# A Nanobody Against Bacterial Thioredoxin

A tryptophan stands just ahead of the two active-site cysteines of bacterial thioredoxin, offering its broad ring to a binding partner. Here that partner is a nanobody of 117 residues. All structures and outcomes described are computed rather than measured.

Target sequence: MSVPHLTTADYEQKVGDYKKVDKWTFKGERPCLVDFYTTWCVYCKNLNPILDDLKKEFAGKVDFYKVDLDKEPKLEEAYNIRTVPTLLLCRADGSYKQMLGTVSKLELKKIIEKELL

Starting nanobody: QVQLQESGGGLVQAGGSLRLSCAASGSTFIDVPMGWYRQAPGKQRELVAVINEGAHLDADSVKGRFTISRDNAKNTVYLQMDSLRPEDTAVYYCNALIPDPPDHRYWGQGTQVTVSS

Co-folded model of the target and the binder:
């Protein structure tokens, strides 16, 4: 039901090799959205129900993941994460887009449809 | 222009106490979410304690021994570390989530804490 958390190892297996962000090779079967967050970030907490809803709405079309930066600092470093929440939009063609996660559900839905579908 | 400066580290005997300070400049830090992290040699950075709008949490690894507090008049956050153990030896970093824009993670330079047996 809720968006699953990825360890760094899970990320490498399901999303891509974080050590080669400039030569990105996407590992997923479908486009995905990864939420980089911390547990003590208010904006991150506000995003949680939005992502839970969108996971249901895009089931079978877009995979959703979360990464706790306090447990996975190598991913924070690899993507130079300076703000939380930060979303990584990984396209099936191997390209990706990084964006701020401080958006409404409606706006995020439009972005997912435009950038991932 | 936002800078965080930790101080108060040093060498202390097991069972002893230290008080770390994190002084902020370039912004006002009233009720800004702040946290303390540590990184021991060869290990991942780990969250130690956070303070967010009066609520605070500490990590299981330091449960009951460390207390985070805030003095808004001084733009300073403190980590009181009691009953120190050799495994608490690490570089301690403070971090703030500052809305500028948007929420940005600012890190201090770190202060060394060494606990001798």

Numbering runs sequentially along each chain and follows no antibody scheme. At the start, binder residues Pro33, Tyr37, Val50, Asn52, Asn95 and Leu97 surround that tryptophan, target Trp40. Binder Arg105 forms salt bridges with target Asp70 and Glu76, and framework Arg45 also pairs with that glutamate. Each variant edits the current lead, the best nanobody so far, and is compared with it.

## 1. Positions 97 and 104

With leucine 97 to arginine and histidine 104 to serine, predicted affinity is severely compromised. In the lead's CDR3, Leu97 rests against target Trp40, Cys41 and Val84, and His104 against target Thr83. The variant has no reliable placement. A long cationic chain may suit that largely nonpolar patch poorly, although the two edits cannot be separated.

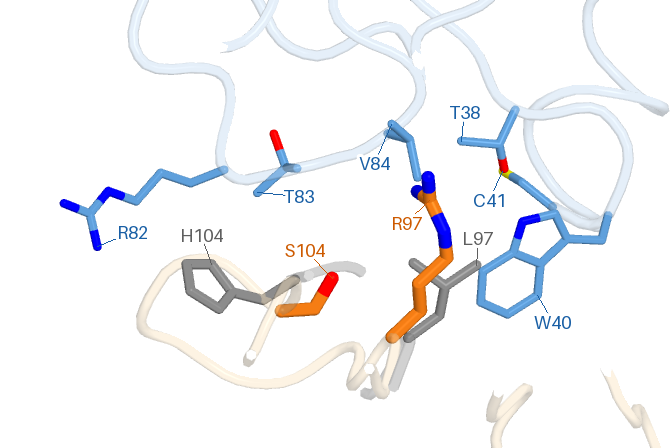
Leucine 97 to arginine and histidine 104 to serine, overlaid on the lead's pose near target Trp40 and Thr83, with old side chains gray, new ones orange and target residues blue. These views use one predicted model apiece and draw its polar contacts as dashes; the description keeps to bonds found in a majority of the models.

## 2. Positions 50 and 102

Checked in silico, valine 50 to tyrosine with proline 102 to phenylalanine looks like a wash. In CDR2, Tyr50 touches target Trp40 as valine does. In CDR3, Phe102 keeps target Leu100 and trades Thr83 for Tyr43 and Thr102. Binder Arg105 loses its salt bridge to target Asp70, perhaps offsetting any gain. Neither edit is kept.

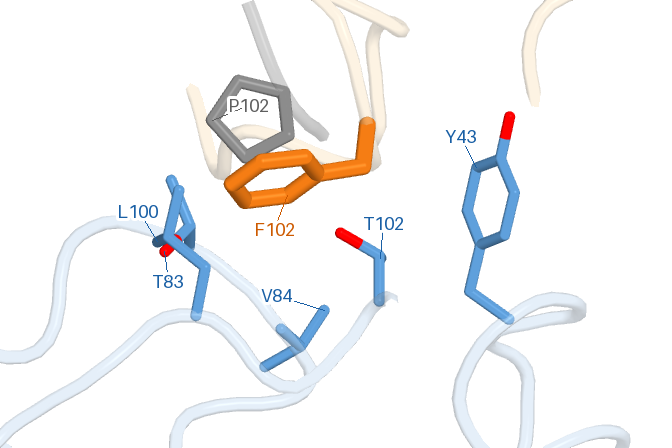
Proline 102 to phenylalanine, with target Tyr43, Leu100 and Thr102.

## 3. Positions 97 and 105

Should leucine 97 to phenylalanine and arginine 105 to asparagine be adopted, the target is expected to be held far more weakly. No trustworthy complex emerges. Asparagine cannot replace the salt bridges of CDR3's Arg105, and phenylalanine may crowd the space beside target Trp40.

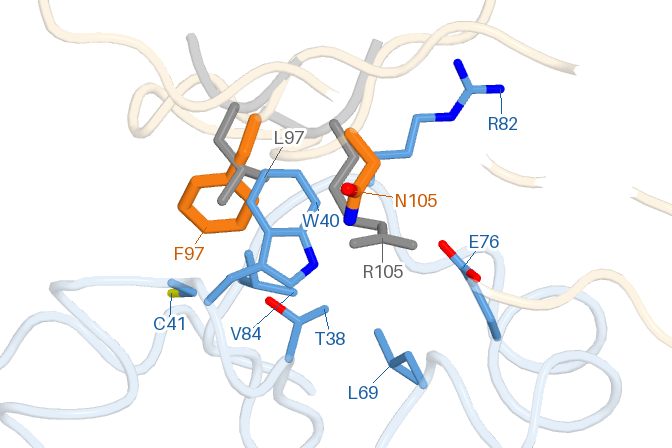
Leucine 97 to phenylalanine and arginine 105 to asparagine, overlaid on the lead's pose near target Trp40 and Glu76.

## 4. Positions 50 and 105

If we introduce valine 50 to proline and arginine 105 to leucine, we see much looser predicted binding. The nanobody's position becomes uncertain. Leucine offers no charge to target Asp70 and Glu76, while proline may distort the strand facing target Trp40.

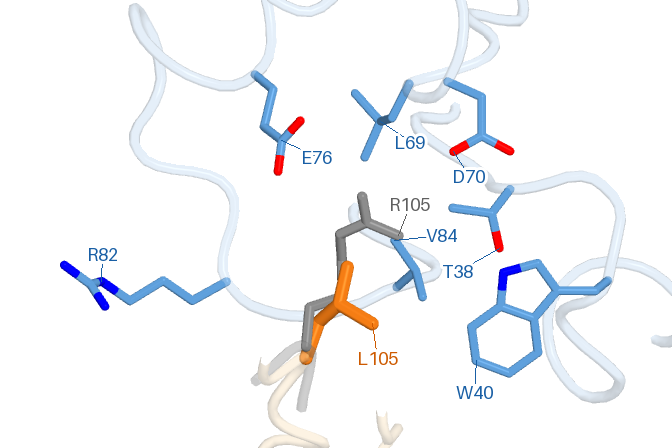
Arginine 105 to leucine, with target Asp70, Glu76 and Arg82.

## 5. Positions 35 and 97

For the variant with glycine 35 to arginine and leucine 97 to phenylalanine, computed affinity declines. Gly35 in CDR1 only grazes target Trp40, while Leu97 lies against it. Both edits add bulk near this ring, so crowding is plausible, but there is no dependable structure to confirm it.

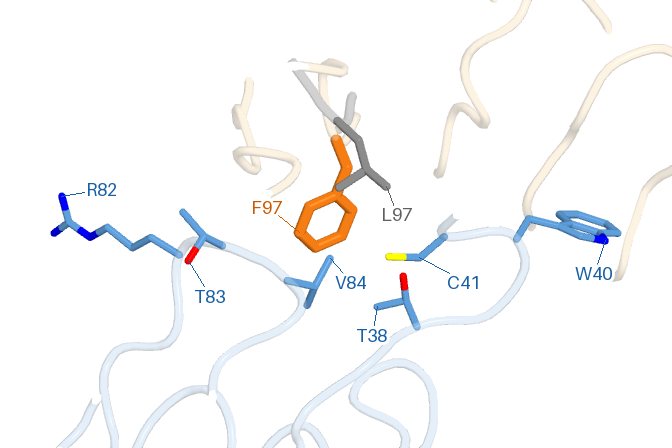
Leucine 97 to phenylalanine, with target Trp40, Cys41 and Val84.

## 6. Positions 102 and 103

Against this target, proline 102 to glycine with aspartate 103 to serine is predicted to be favorable. Gly102 gives up proline's packing against target Thr83 and Leu100. Where Asp103 leans on target Tyr43, Ser103 makes a backbone-to-backbone hydrogen bond with target Val84, and binder His104 gains a hydrogen bond to target Thr83. A more flexible CDR3 may align better with the target's main chain. This variant becomes the current lead.

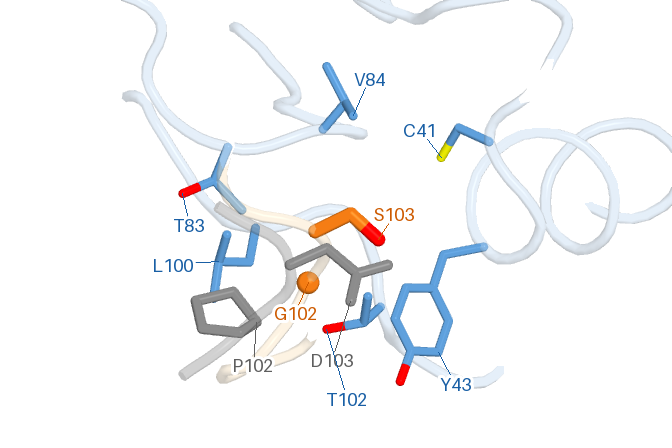
Proline 102 to glycine and aspartate 103 to serine, with target Tyr43, Thr83 and Val84.

## 7. Positions 95 and 102

With asparagine 95 to tyrosine and glycine 102 to tyrosine, modelled affinity is badly compromised. No clear binding mode remains. Asn95, at the base of CDR3, already touches target Trp40 and may lack room for a ring. Tyr102 could also disturb the loop, though variant 2 tolerates an aromatic residue there.

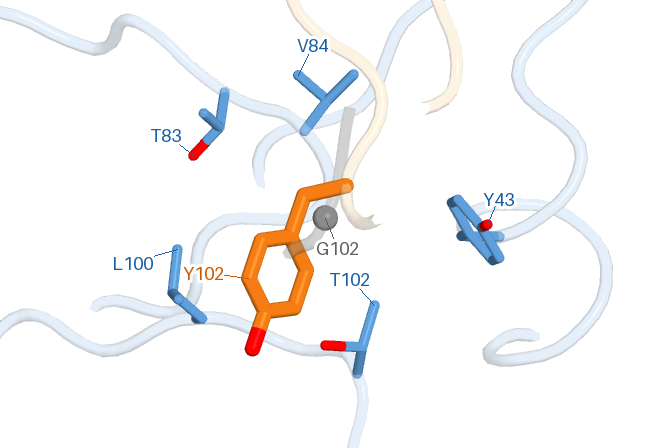
Glycine 102 to tyrosine, with target Tyr43, Thr83 and Leu100.

## 8. Positions 52 and 97

In silico, asparagine 52 to aspartate with leucine 97 to proline looks like a major downgrade. In the lead, CDR2's Asn52 hydrogen-bonds to the backbone of target Trp40, and Leu97 meets target Trp40 and Cys41. The variant cannot be placed with confidence. Aspartate's lack of a side-chain hydrogen-bond donor may matter, as may proline's constraint on CDR3.

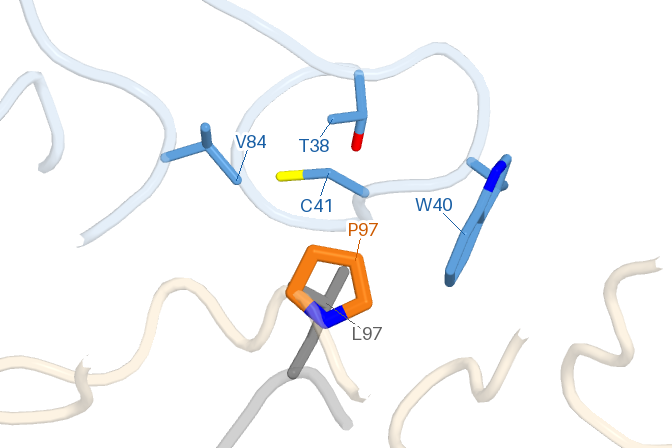
Leucine 97 to proline, with target Trp40 and Cys41.

## 9. Positions 97, 104 and 105

Should leucine 97 to arginine, histidine 104 to aspartate and arginine 105 to valine be adopted, the predicted hold on the target is far weaker. The edits replace side chains that cover target Trp40, hydrogen-bond to Thr83, and pair with Asp70 and Glu76. The missing salt bridges are a likely contributor, but the variant's geometry is unresolved.

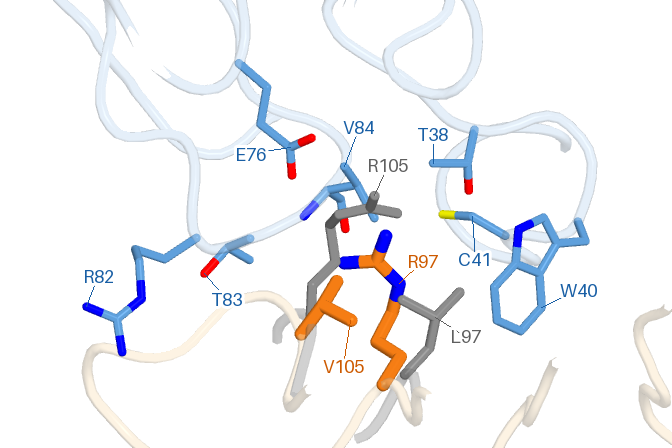
Leucine 97 to arginine and arginine 105 to valine, overlaid on the lead's pose near target Trp40 and Glu76.

## 10. Positions 33 and 102

If we introduce proline 33 to leucine and glycine 102 to asparagine, computed binding is much looser. No convincing complex forms. Leucine may be too long for the spot where CDR1's Pro33 meets target Trp40, or asparagine may upset the loop where Gly102 skims the target.

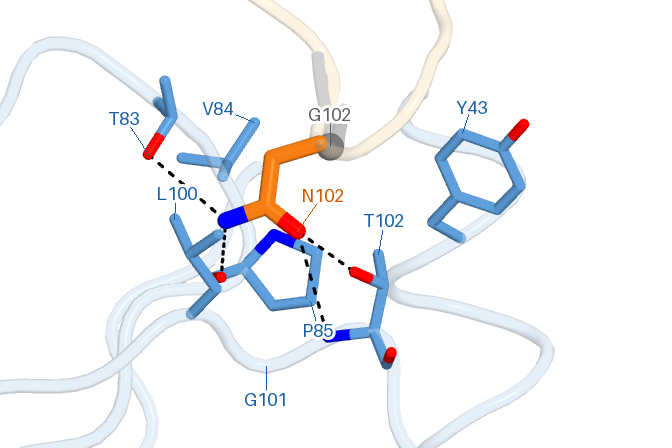
Glycine 102 to asparagine, with target Tyr43, Thr83 and Val84.

## 11. Positions 102 and 105

For glycine 102 to histidine with arginine 105 to proline, predicted affinity declines steeply. The bound arrangement is uncertain. Besides its salt bridges, Arg105 shares a backbone hydrogen bond with target Arg82. Proline has neither a charge nor an amide hydrogen, so it could disrupt both interactions. Histidine's share is unknown.

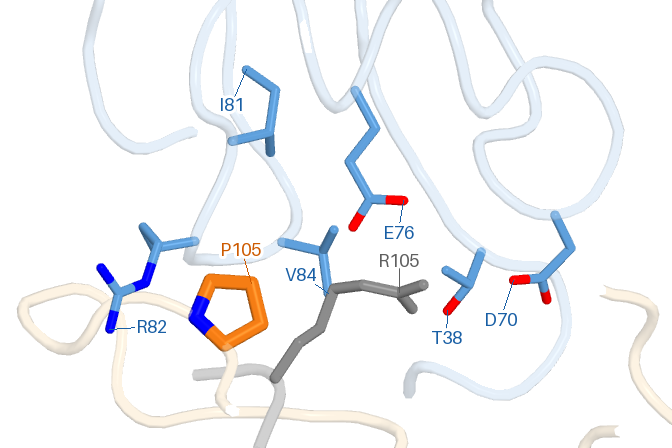
Arginine 105 to proline, overlaid on the lead's pose near target Asp70, Glu76 and Arg82.

## 12. Positions 97 and 104

Against thioredoxin, leucine 97 to glutamate with histidine 104 to arginine is computed to be favorable. Glu97 leaves target Trp40 and Cys41 to touch and hydrogen-bond to target Thr38, whose hydroxyl suits a carboxylate. Arg104 loses the hydrogen bond to target Thr83 and sits near the like-charged target Arg82. Binder Asn52 gains packing against target Trp40, while binder Tyr37 and Asn95 lose contact with it.

The new bond may outweigh these costs, but the contacts explain the result only partly. Both edits carry forward.

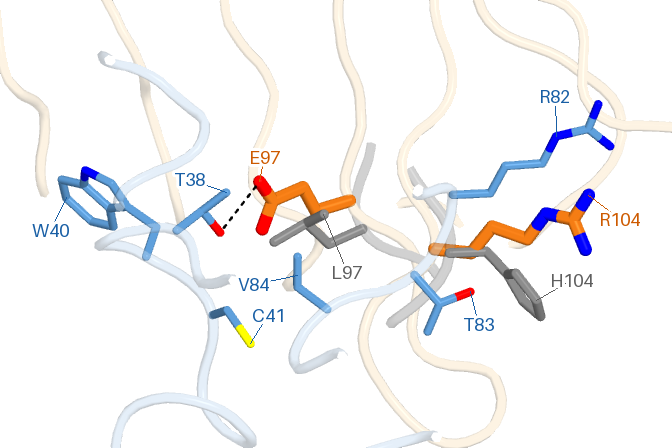
Leucine 97 to glutamate and histidine 104 to arginine, with target Thr38, Trp40 and Arg82.

## 13. Positions 33 and 101

With proline 33 to valine and proline 101 to histidine, predicted affinity is improved. Val33 keeps the contact with target Trp40, and His101 in CDR3, like proline, only brushes the target. Binder Pro99 newly settles against target Tyr43, suggesting a shift of the loop that cannot be assigned to either edit. Both join the current lead.

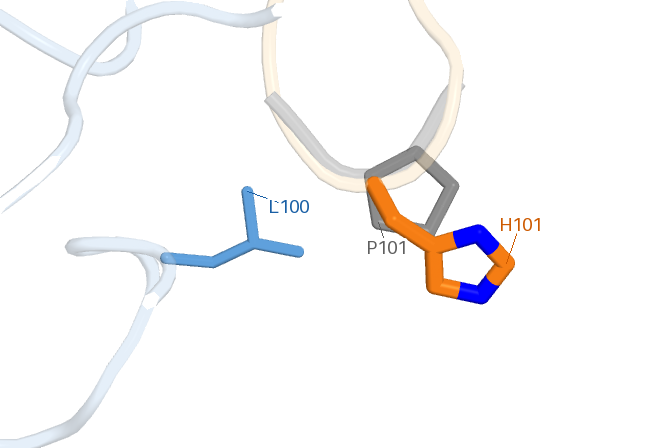
Proline 101 to histidine, with target Leu100.

## 14. Positions 33 and 100

Checked computationally, valine 33 to phenylalanine with aspartate 100 to glycine looks like a downgrade. In CDR3, Gly100 makes a backbone hydrogen bond to target Tyr43, whereas Asp100 has no lasting contact. Phe33 still meets target Trp40, but binder Asn52 loses its packing there, possibly displaced by the larger ring. The lead stands.

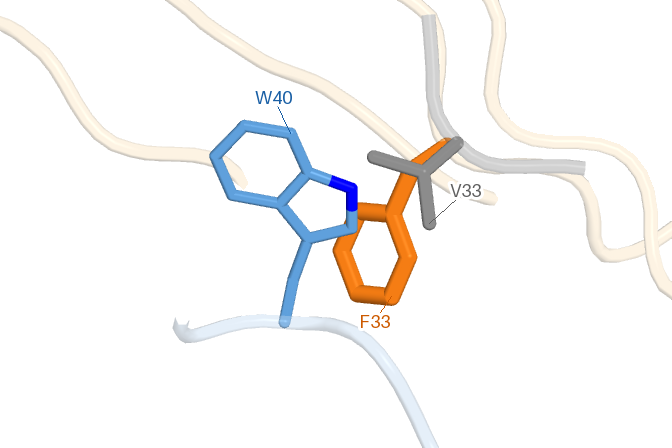
Valine 33 to phenylalanine, with target Trp40.

## 15. Positions 57, 98 and 100

Should leucine 57 to threonine, isoleucine 98 to valine and aspartate 100 to glycine be adopted, the target is expected to be held more tightly. Thr57 in CDR2 retains little of leucine's contact with target Trp40, and CDR3 position 98 has no steady partner either way. Gly100 again bonds through its backbone to target Tyr43. That bond is a plausible source of the gain, which would implicate Phe33 in variant 14, though neither edit is tested alone. All three edits are kept.

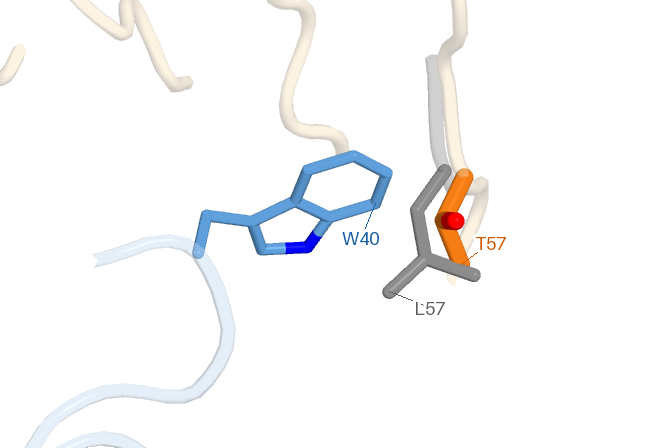
Leucine 57 to threonine, with target Trp40.

## 16. Positions 33 and 103

If we introduce valine 33 to threonine and serine 103 to aspartate, modelled binding is looser. The more polar Thr33 scarcely reaches target Trp40. Asp103 keeps serine's contact with target Tyr43 and its backbone bond to target Val84, so that bond does not require serine. Elsewhere, binder Ala55, Glu97 and Pro99 lose packing while His56 and Arg105 gain some. Either edit could be responsible, and neither is kept.

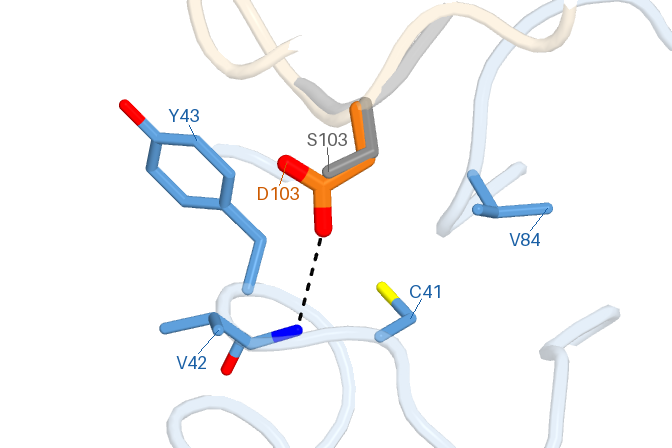
Serine 103 to aspartate, with target Tyr43 and Val84.

## What the target wants

Variant 15 is the overall best, combining the edits of variants 6, 12, 13 and 15. It is predicted to bind far better than the starting nanobody, through a confidently modelled interface.

Final nanobody: QVQLQESGGGLVQAGGSLRLSCAASGSTFIDVVMGWYRQAPGKQRELVAVINEGAHTDADSVKGRFTISRDNAKNTVYLQMDSLRPEDTAVYYCNAEVPGHGSRRYWGQGTQVTVSS

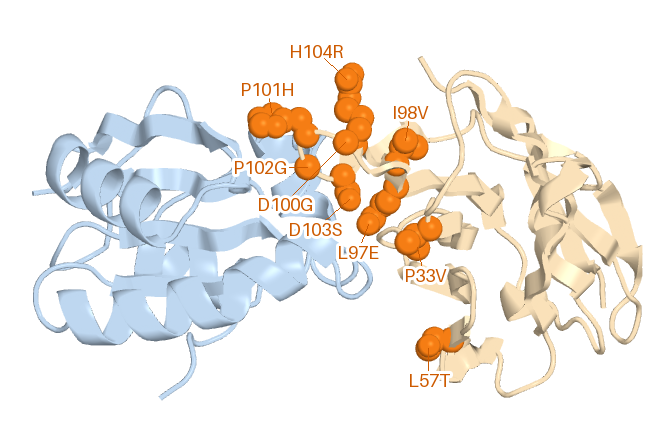
The final complex, with the target pale blue, the binder pale orange and side chains that differ from the start as orange spheres.

The predictions favor compact side chains around target Trp40, here binder Val33, Val50, Asn52 and Ala55, with Glu97 accepting a hydrogen bond from nearby target Thr38. At target Asp70 and Glu76, they favor cations and hydrogen-bond donors, supplied by binder Arg105, Arg45 and Tyr37. They also favor a CDR3 with glycines at 100 and 102 that binds through its main chain, joining binder positions 100, 103 and 105 to target Tyr43, Val84 and Arg82.

Because every variant combines edits, what to avoid is inferred. Every variant lacking binder Arg105 fares far worse. The predictions also discourage arginine, phenylalanine or proline at 97, larger or more polar replacements for Val33, added bulk at 35 or 95, and replacing Gly102 once it is in place.